# Nanobody variants against a DUF493 domain protein

The target is a DUF493 domain-containing protein from Flavobacteriia, possibly a single domain of it. The site combines a helical surface with neighbouring strands, offering hydrophobic side chains, charged residues and backbone groups.

Target sequence: MSEENKNQEQKTEEFYIKLKEELNKVEEFPKDFTYKFILPTDNQKIAELKKVFDGARAQFQNRESKNGKYTSITAVIYALDADQVIHYYKKAGEIEGIIML

Starting nanobody (VHH): DVQLVESGGGLVQPGGSLRLSCAASGFTFSRAVMGWFRQAPGKEREFIGAIKAFGDTTYYAISERGRFTISRDNSKNTLYLQMNSLRPEDTAVYYCAAASGLSNNPRNPDEYYYWGQGTLVTVSS

This is the structural model for those sequences.
């Protein structure tokens, strides 16, 4: 296990700890919560992302970049709490090449 | 849609100060790493500094030597760059940019997925 992998896992965990604190401070759950993702335009990866949200009854809107190389994906779920929001961030983050906004 | 709009550029005399703003929309601003870059004519884009998601930590290019200060106001979705003791070599187009809050190399422009149009700063007598 490399030092770089260990440092990246710590940074990711720290980000989610801070994200949960921010969500609990500024959001009043339950509520509609909006995710924004960017992926290379690839139908397989986009389908993989949508599958992450199968249990959440997500609404999706996609928009391709001007040159078609990237797709912006907006997902809206009815989120019960910050932990549910973070659960889907973590699952989506397993997709190679995903940018989570 | 994601938009980053820089403002506050203009002509300023050497030794002067200028505050740039970057208004952000279309994403959750507080979760993003926000950076400032500049590009002088005929030169490559240069990293100035960045501020981490949630506003805690800033990074600066060594060459800035404390003349520039980055801040963010998450309630206004605005990133700021305060520039003091300006010199003619600071003349450039200044860009704000946004990266994922999980970015681990904010000095690298390839980590930034959205860029503003730029605002011109001219430092001249």

Every structure here, like every gain, loss or tie, is a computational estimate rather than a measurement. Each variant is built from and compared with the reference, the best design so far, and all swaps are in the binder.

## Arginine in place of Ser100, threonine in place of Leu102

Together, these CDR3 swaps are predicted to destabilize the complex. In the reference, Ser100 hydrogen-bonds to the backbone of target Met100, and Leu102 rests against target Thr12 and Phe15. The variant cannot be placed reliably, and neither swap can be singled out.

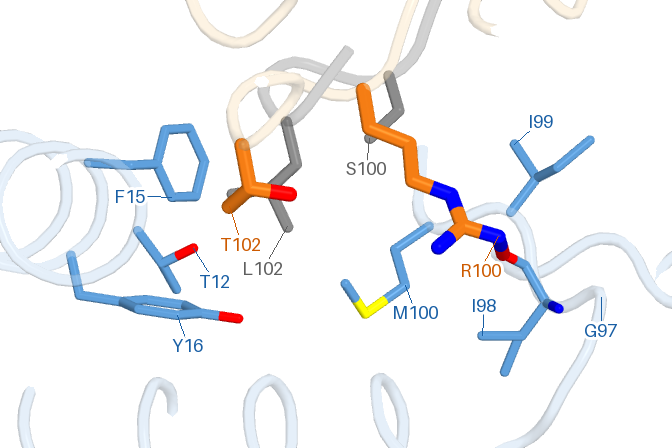
Arginine and threonine in place of Ser100 and Leu102 near target Thr12, Phe15 and Met100, with old side chains gray, new ones orange and target residues blue. The close-ups each come from a single predicted structure, whose polar contacts are dashed; some don't hold up in repeat predictions, and the text doesn't count them.

## Glutamine in place of Phe27

This CDR1 swap comes out level in the prediction and is not kept. Phe27 lies against target Leu101, whereas glutamine hydrogen-bonds to the backbone and side chain of target Thr34. Binder Arg31 exchanges packing on target Leu19 for a backbone hydrogen bond with Leu101. The polar gains may offset the lost packing.

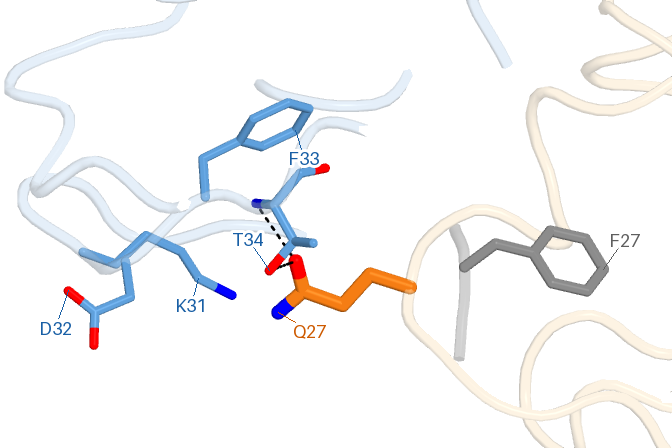
Glutamine in place of Phe27 near target Phe33 and Thr34, with the old binder laid onto the new pose.

## Serine in place of Leu102

The prediction hardly moves with this CDR3 swap, so leucine stays. Serine gives up the packing on target Thr12 and Phe15, and binder Asp1 loses its salt bridge to target Arg63. New contacts from binder Val2, Thr28 and Ser30 may compensate.

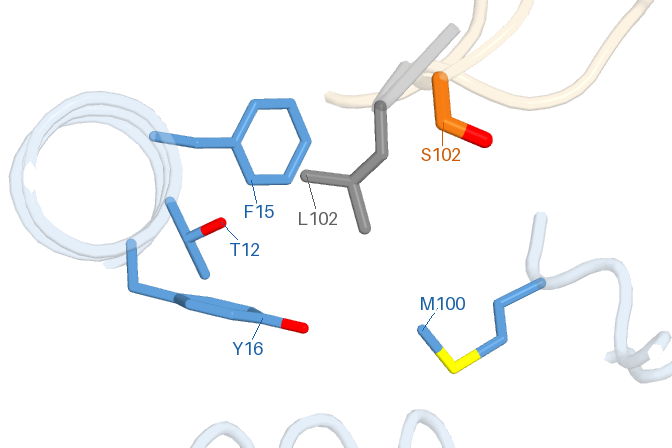
Serine in place of Leu102 near target Thr12 and Phe15.

## Glycine in place of Ser100

Glycine at this CDR3 position comes out behind in the prediction, with no dependable pose. Removing the side chain may loosen the loop where serine hydrogen-bonds to the backbone of target Met100.

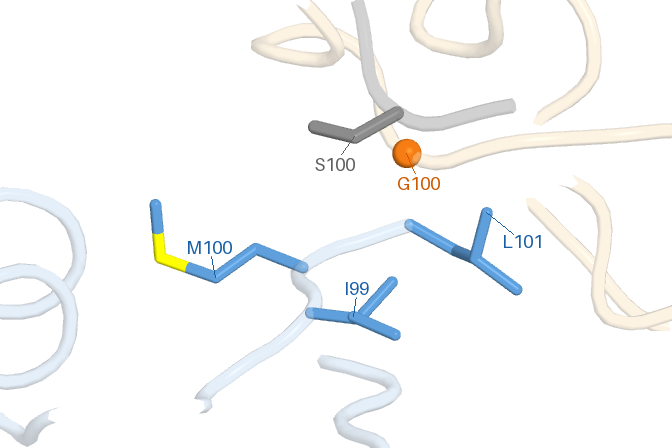
Glycine in place of Ser100 near target Ile99, Met100 and Leu101.

## Leucine in place of Ser100, glutamine in place of Asn104

This CDR3 pair is predicted to destabilize the complex severely, and its placement is uncertain. Asn104 only grazes target Gln8 and Lys11, while Ser100 bonds to the target backbone. A bulky nonpolar leucine may suit that polar contact poorly, although its effect is not isolated.

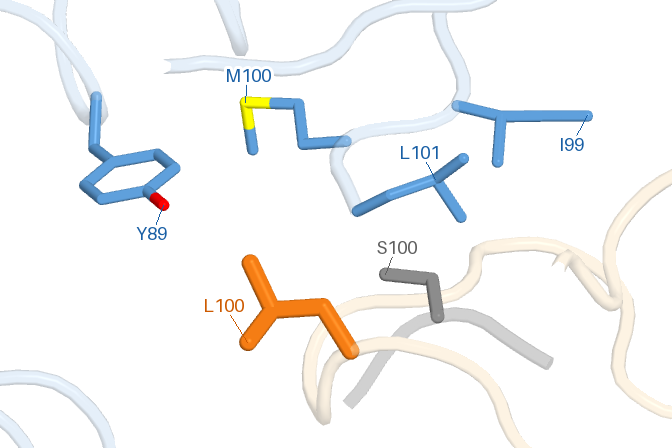
Leucine in place of Ser100 near target Tyr89, Ile99 and Met100.

## Tryptophan in place of Tyr113

Predicted stability is about unchanged by this CDR3 swap, and the reference stands. The larger ring keeps tyrosine's packing on target Ile38 and Ile99 and also reaches Tyr70, to no evident benefit.

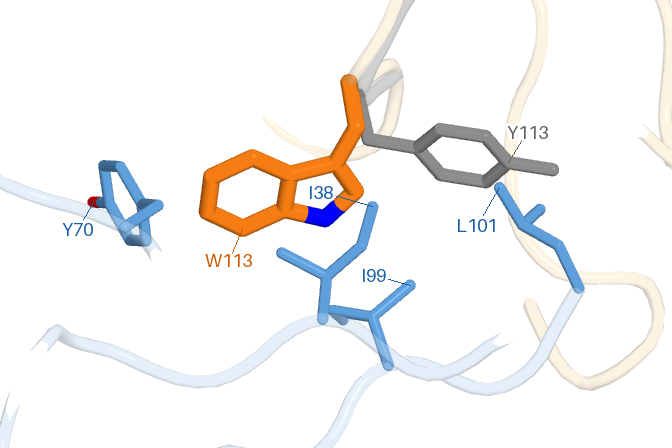
Tryptophan in place of Tyr113 near target Ile38, Tyr70 and Ile99.

## Arginine in place of Phe54

With this CDR2 swap, the variant comes out far behind in the prediction. Phe54 covers a helical patch of target Phe15, Lys18, Leu19 and Glu22, and the arginine variant finds no convincing pose. Its charge is probably unwelcome against the hydrophobic residues and beside the lysine.

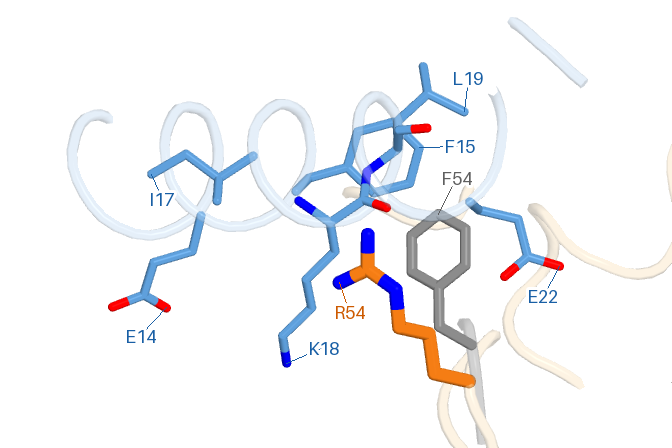
Arginine in place of Phe54 near target Phe15, Lys18, Leu19 and Glu22, with the variant laid onto the reference pose.

## Lysine in place of Asn104, tryptophan in place of Tyr113

These CDR3 swaps roughly tie with the reference in the prediction and are set aside. Lysine packs against target Gln8, which asparagine only brushes, and tryptophan adds target Leu101 to Ile38 and Ile99. Binder Asp56 and Leu102 also gain packing, so extra contacts need not mean a better design.

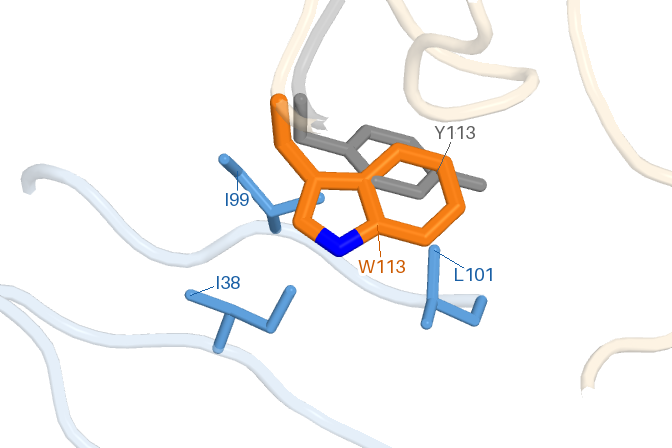
Tryptophan in place of Tyr113 near target Ile38, Ile99 and Leu101.

## Isoleucine in place of Tyr113

This CDR3 swap is predicted to be neutral, and tyrosine remains. Isoleucine holds on to target Ile99 and trades Ile38 for Leu101. This strand surface seems to accept hydrophobic side chains of several shapes.

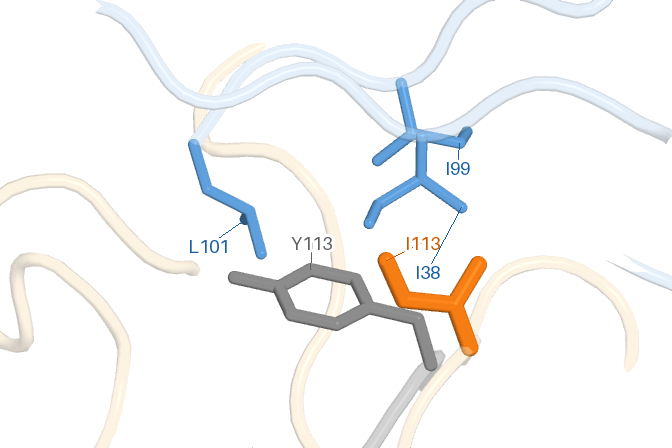
Isoleucine in place of Tyr113 near target Ile38, Ile99 and Leu101.

## Aspartate in place of Ser100

Aspartate here in CDR3 is predicted to stabilize the complex greatly, and the variant becomes the reference. It retains the hydrogen bond to the backbone of target Met100 and adds packing on Ile99 and Met100. Binder Val2, Thr28 and Ser30 gain contacts with target Lys36, Tyr89 and Glu22, respectively, while binder Arg31 leaves target Leu19.

Those outlying gains also appear in the neutral Ser102 variant, so the benefit more likely comes from the short carboxylate side chain fitting against the strand.

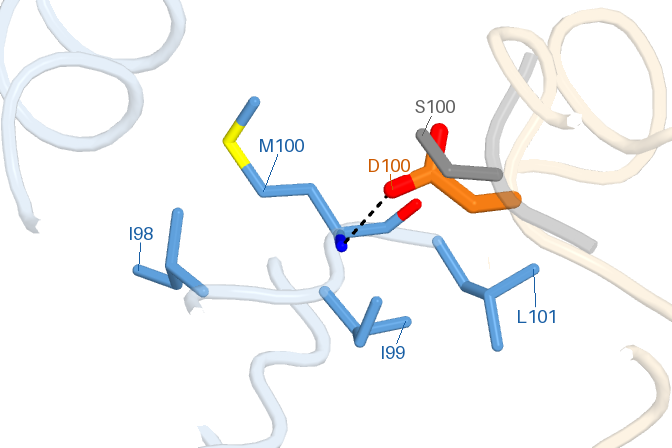
Aspartate in place of Ser100 near target Ile99 and Met100.

## Methionine in place of Ala98

This CDR3 variant comes out behind in the prediction. Both residues merely skim target Leu101, so the local contacts do not explain the result. Elsewhere, binder Val2 and Thr28 lose their contacts with target Lys36 and Tyr89, and binder Ser30 goes from packing to hydrogen bonding with target Glu22. Binder Arg31 picks up target Leu19 and Tyr89. The added bulk may shift CDR1.

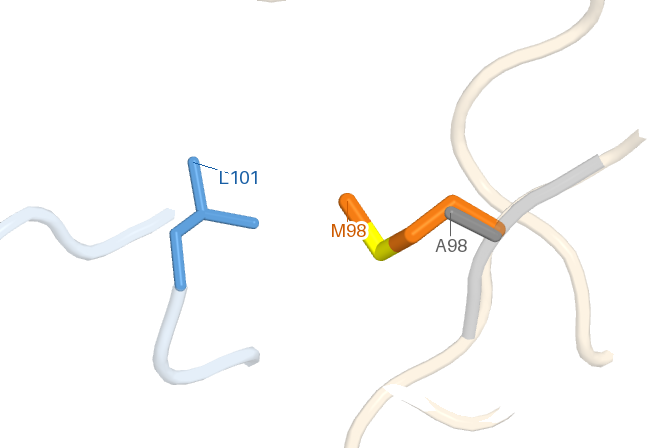
Methionine in place of Ala98 near target Leu101, with the old binder laid onto the new pose.

## Leucine in place of Phe54

The prediction puts this CDR2 swap ahead, and it joins Asp100 in the reference. Leucine meets the same target residues as phenylalanine: Phe15, Lys18, Leu19 and Glu22. Binder Ala53 now touches target Phe15, and binder Arg31 leaves target Leu101 to pack on Leu19 and hydrogen-bond to Tyr16. Binder Ser30 loses its packing on target Glu22. A smaller hydrophobic side chain may let neighbouring residues settle against the helix.

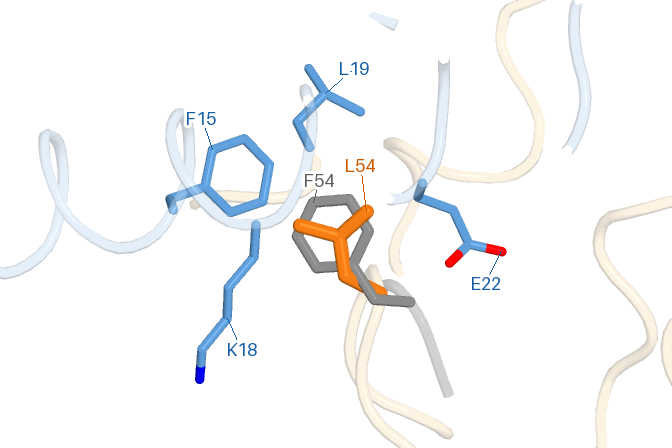
Leucine in place of Phe54 near target Phe15, Lys18, Leu19 and Glu22.

## Tyrosine in place of Leu54, asparagine in place of Asp100

A large destabilization is predicted for these CDR2 and CDR3 swaps, with no trustworthy pose. Tyrosine brings bulk and a hydroxyl to leucine's helical patch, while asparagine removes the charge beside target Met100. Either or both could be responsible.

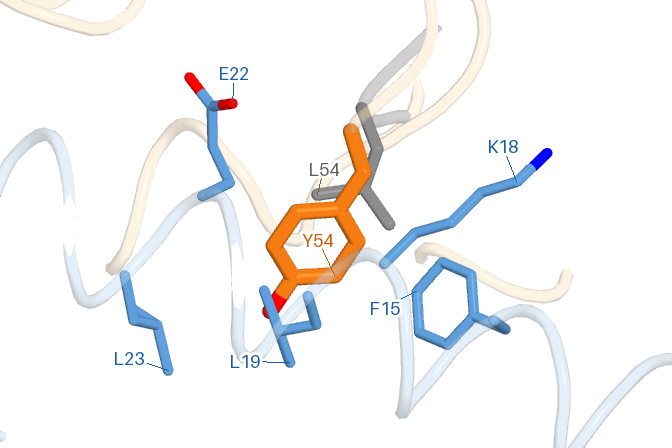
Tyrosine in place of Leu54 near target Phe15, Leu19 and Glu22, with the variant laid onto the reference pose.

## Isoleucine in place of Val33, lysine in place of Asn104

This pair comes out ahead in the prediction, and both swaps are carried forward. Position 33 in CDR1 has no lasting target contact before or after. In CDR3, lysine just reaches target Gln8, where asparagine makes no steady contact. These contacts do not explain the gain, and neither swap can be credited alone.

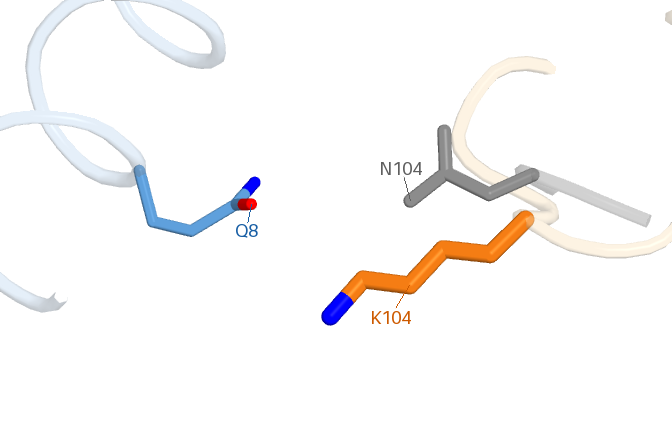
Lysine in place of Asn104 near target Gln8.

## Histidine in place of Ser30, alanine in place of Arg31

These CDR1 swaps are predicted to destabilize the complex sharply, leaving its pose unresolved. Ser30 has only glancing contacts, but Arg31 lies against target Phe15, Leu19, Tyr89 and Met100, hydrogen-bonding to Tyr16 and the Met100 backbone. Alanine cannot span that network, a plausible cause, though histidine may also crowd the helix.

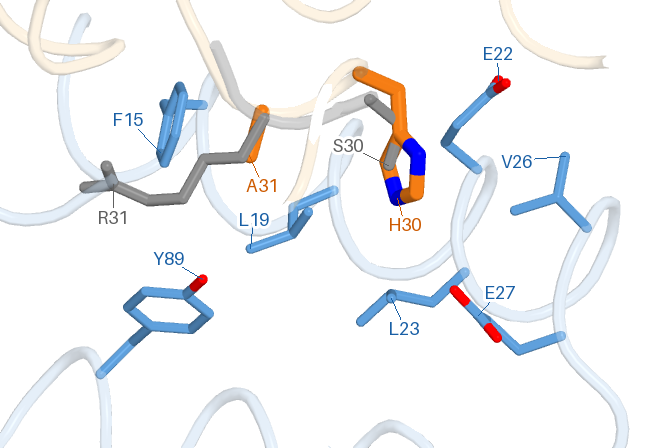
Histidine and alanine in place of Ser30 and Arg31 near target Phe15, Leu19, Glu22 and Tyr89.

## Glutamine in place of Asp100

Glutamine at this CDR3 position falls far behind in the prediction. The hydrogen bond to the backbone of target Met100 survives, but packing moves from Met100 to Ile99, and binder Arg31 loses target Leu19. The bond alone appears insufficient, and aspartate's length, charge or both probably matter.

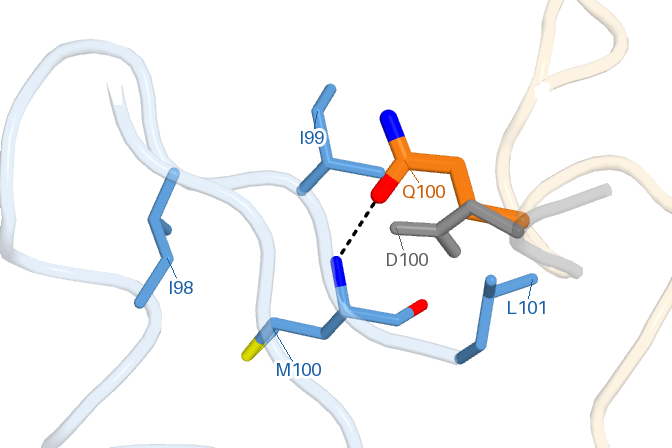
Glutamine in place of Asp100 near target Ile99 and Met100.

## The resulting design

The best design carries Ile33, Leu54, Asp100 and Lys104. It comes out far ahead of the start in the prediction, with a confidently modelled interface.

Final sequence: DVQLVESGGGLVQPGGSLRLSCAASGFTFSRAIMGWFRQAPGKEREFIGAIKALGDTTYYAISERGRFTISRDNSKNTLYLQMNSLRPEDTAVYYCAAADGLSKNPRNPDEYYYWGQGTLVTVSS

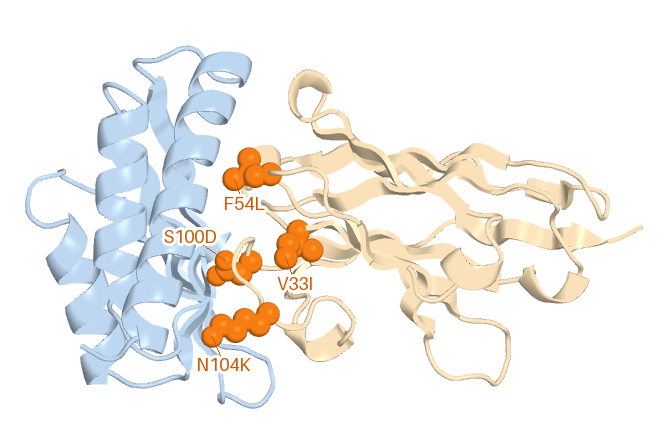
The whole final complex, with the target pale blue, the binder pale orange and side chains that differ from the start as orange spheres.

## What this target wants from a binder

The predictions favor aspartate at binder position 100, against the strand at target Met100, and a compact hydrophobic residue at binder position 54, where leucine outdoes phenylalanine on the helix. Binder Arg31 links the two surfaces and looks worth keeping, although it is never swapped alone. Binder Ile33 and Lys104 are favored as a pair.

Around this core, binder Phe27 and Tyr114 cover target Leu101, while binder Thr28 and Asn74 hydrogen-bond to target Tyr89 and Glu22. In the starting binder, position 27 tolerates glutamine, 102 serine, and 113 tryptophan or isoleucine, all without predicted gain.

The predictions argue against arginine at binder position 54, methionine at 98, and glycine or glutamine at 100. Arginine, leucine or asparagine at 100, tyrosine at 54, histidine at 30 and alanine at 31 also warrant caution, though that evidence comes only from paired swaps.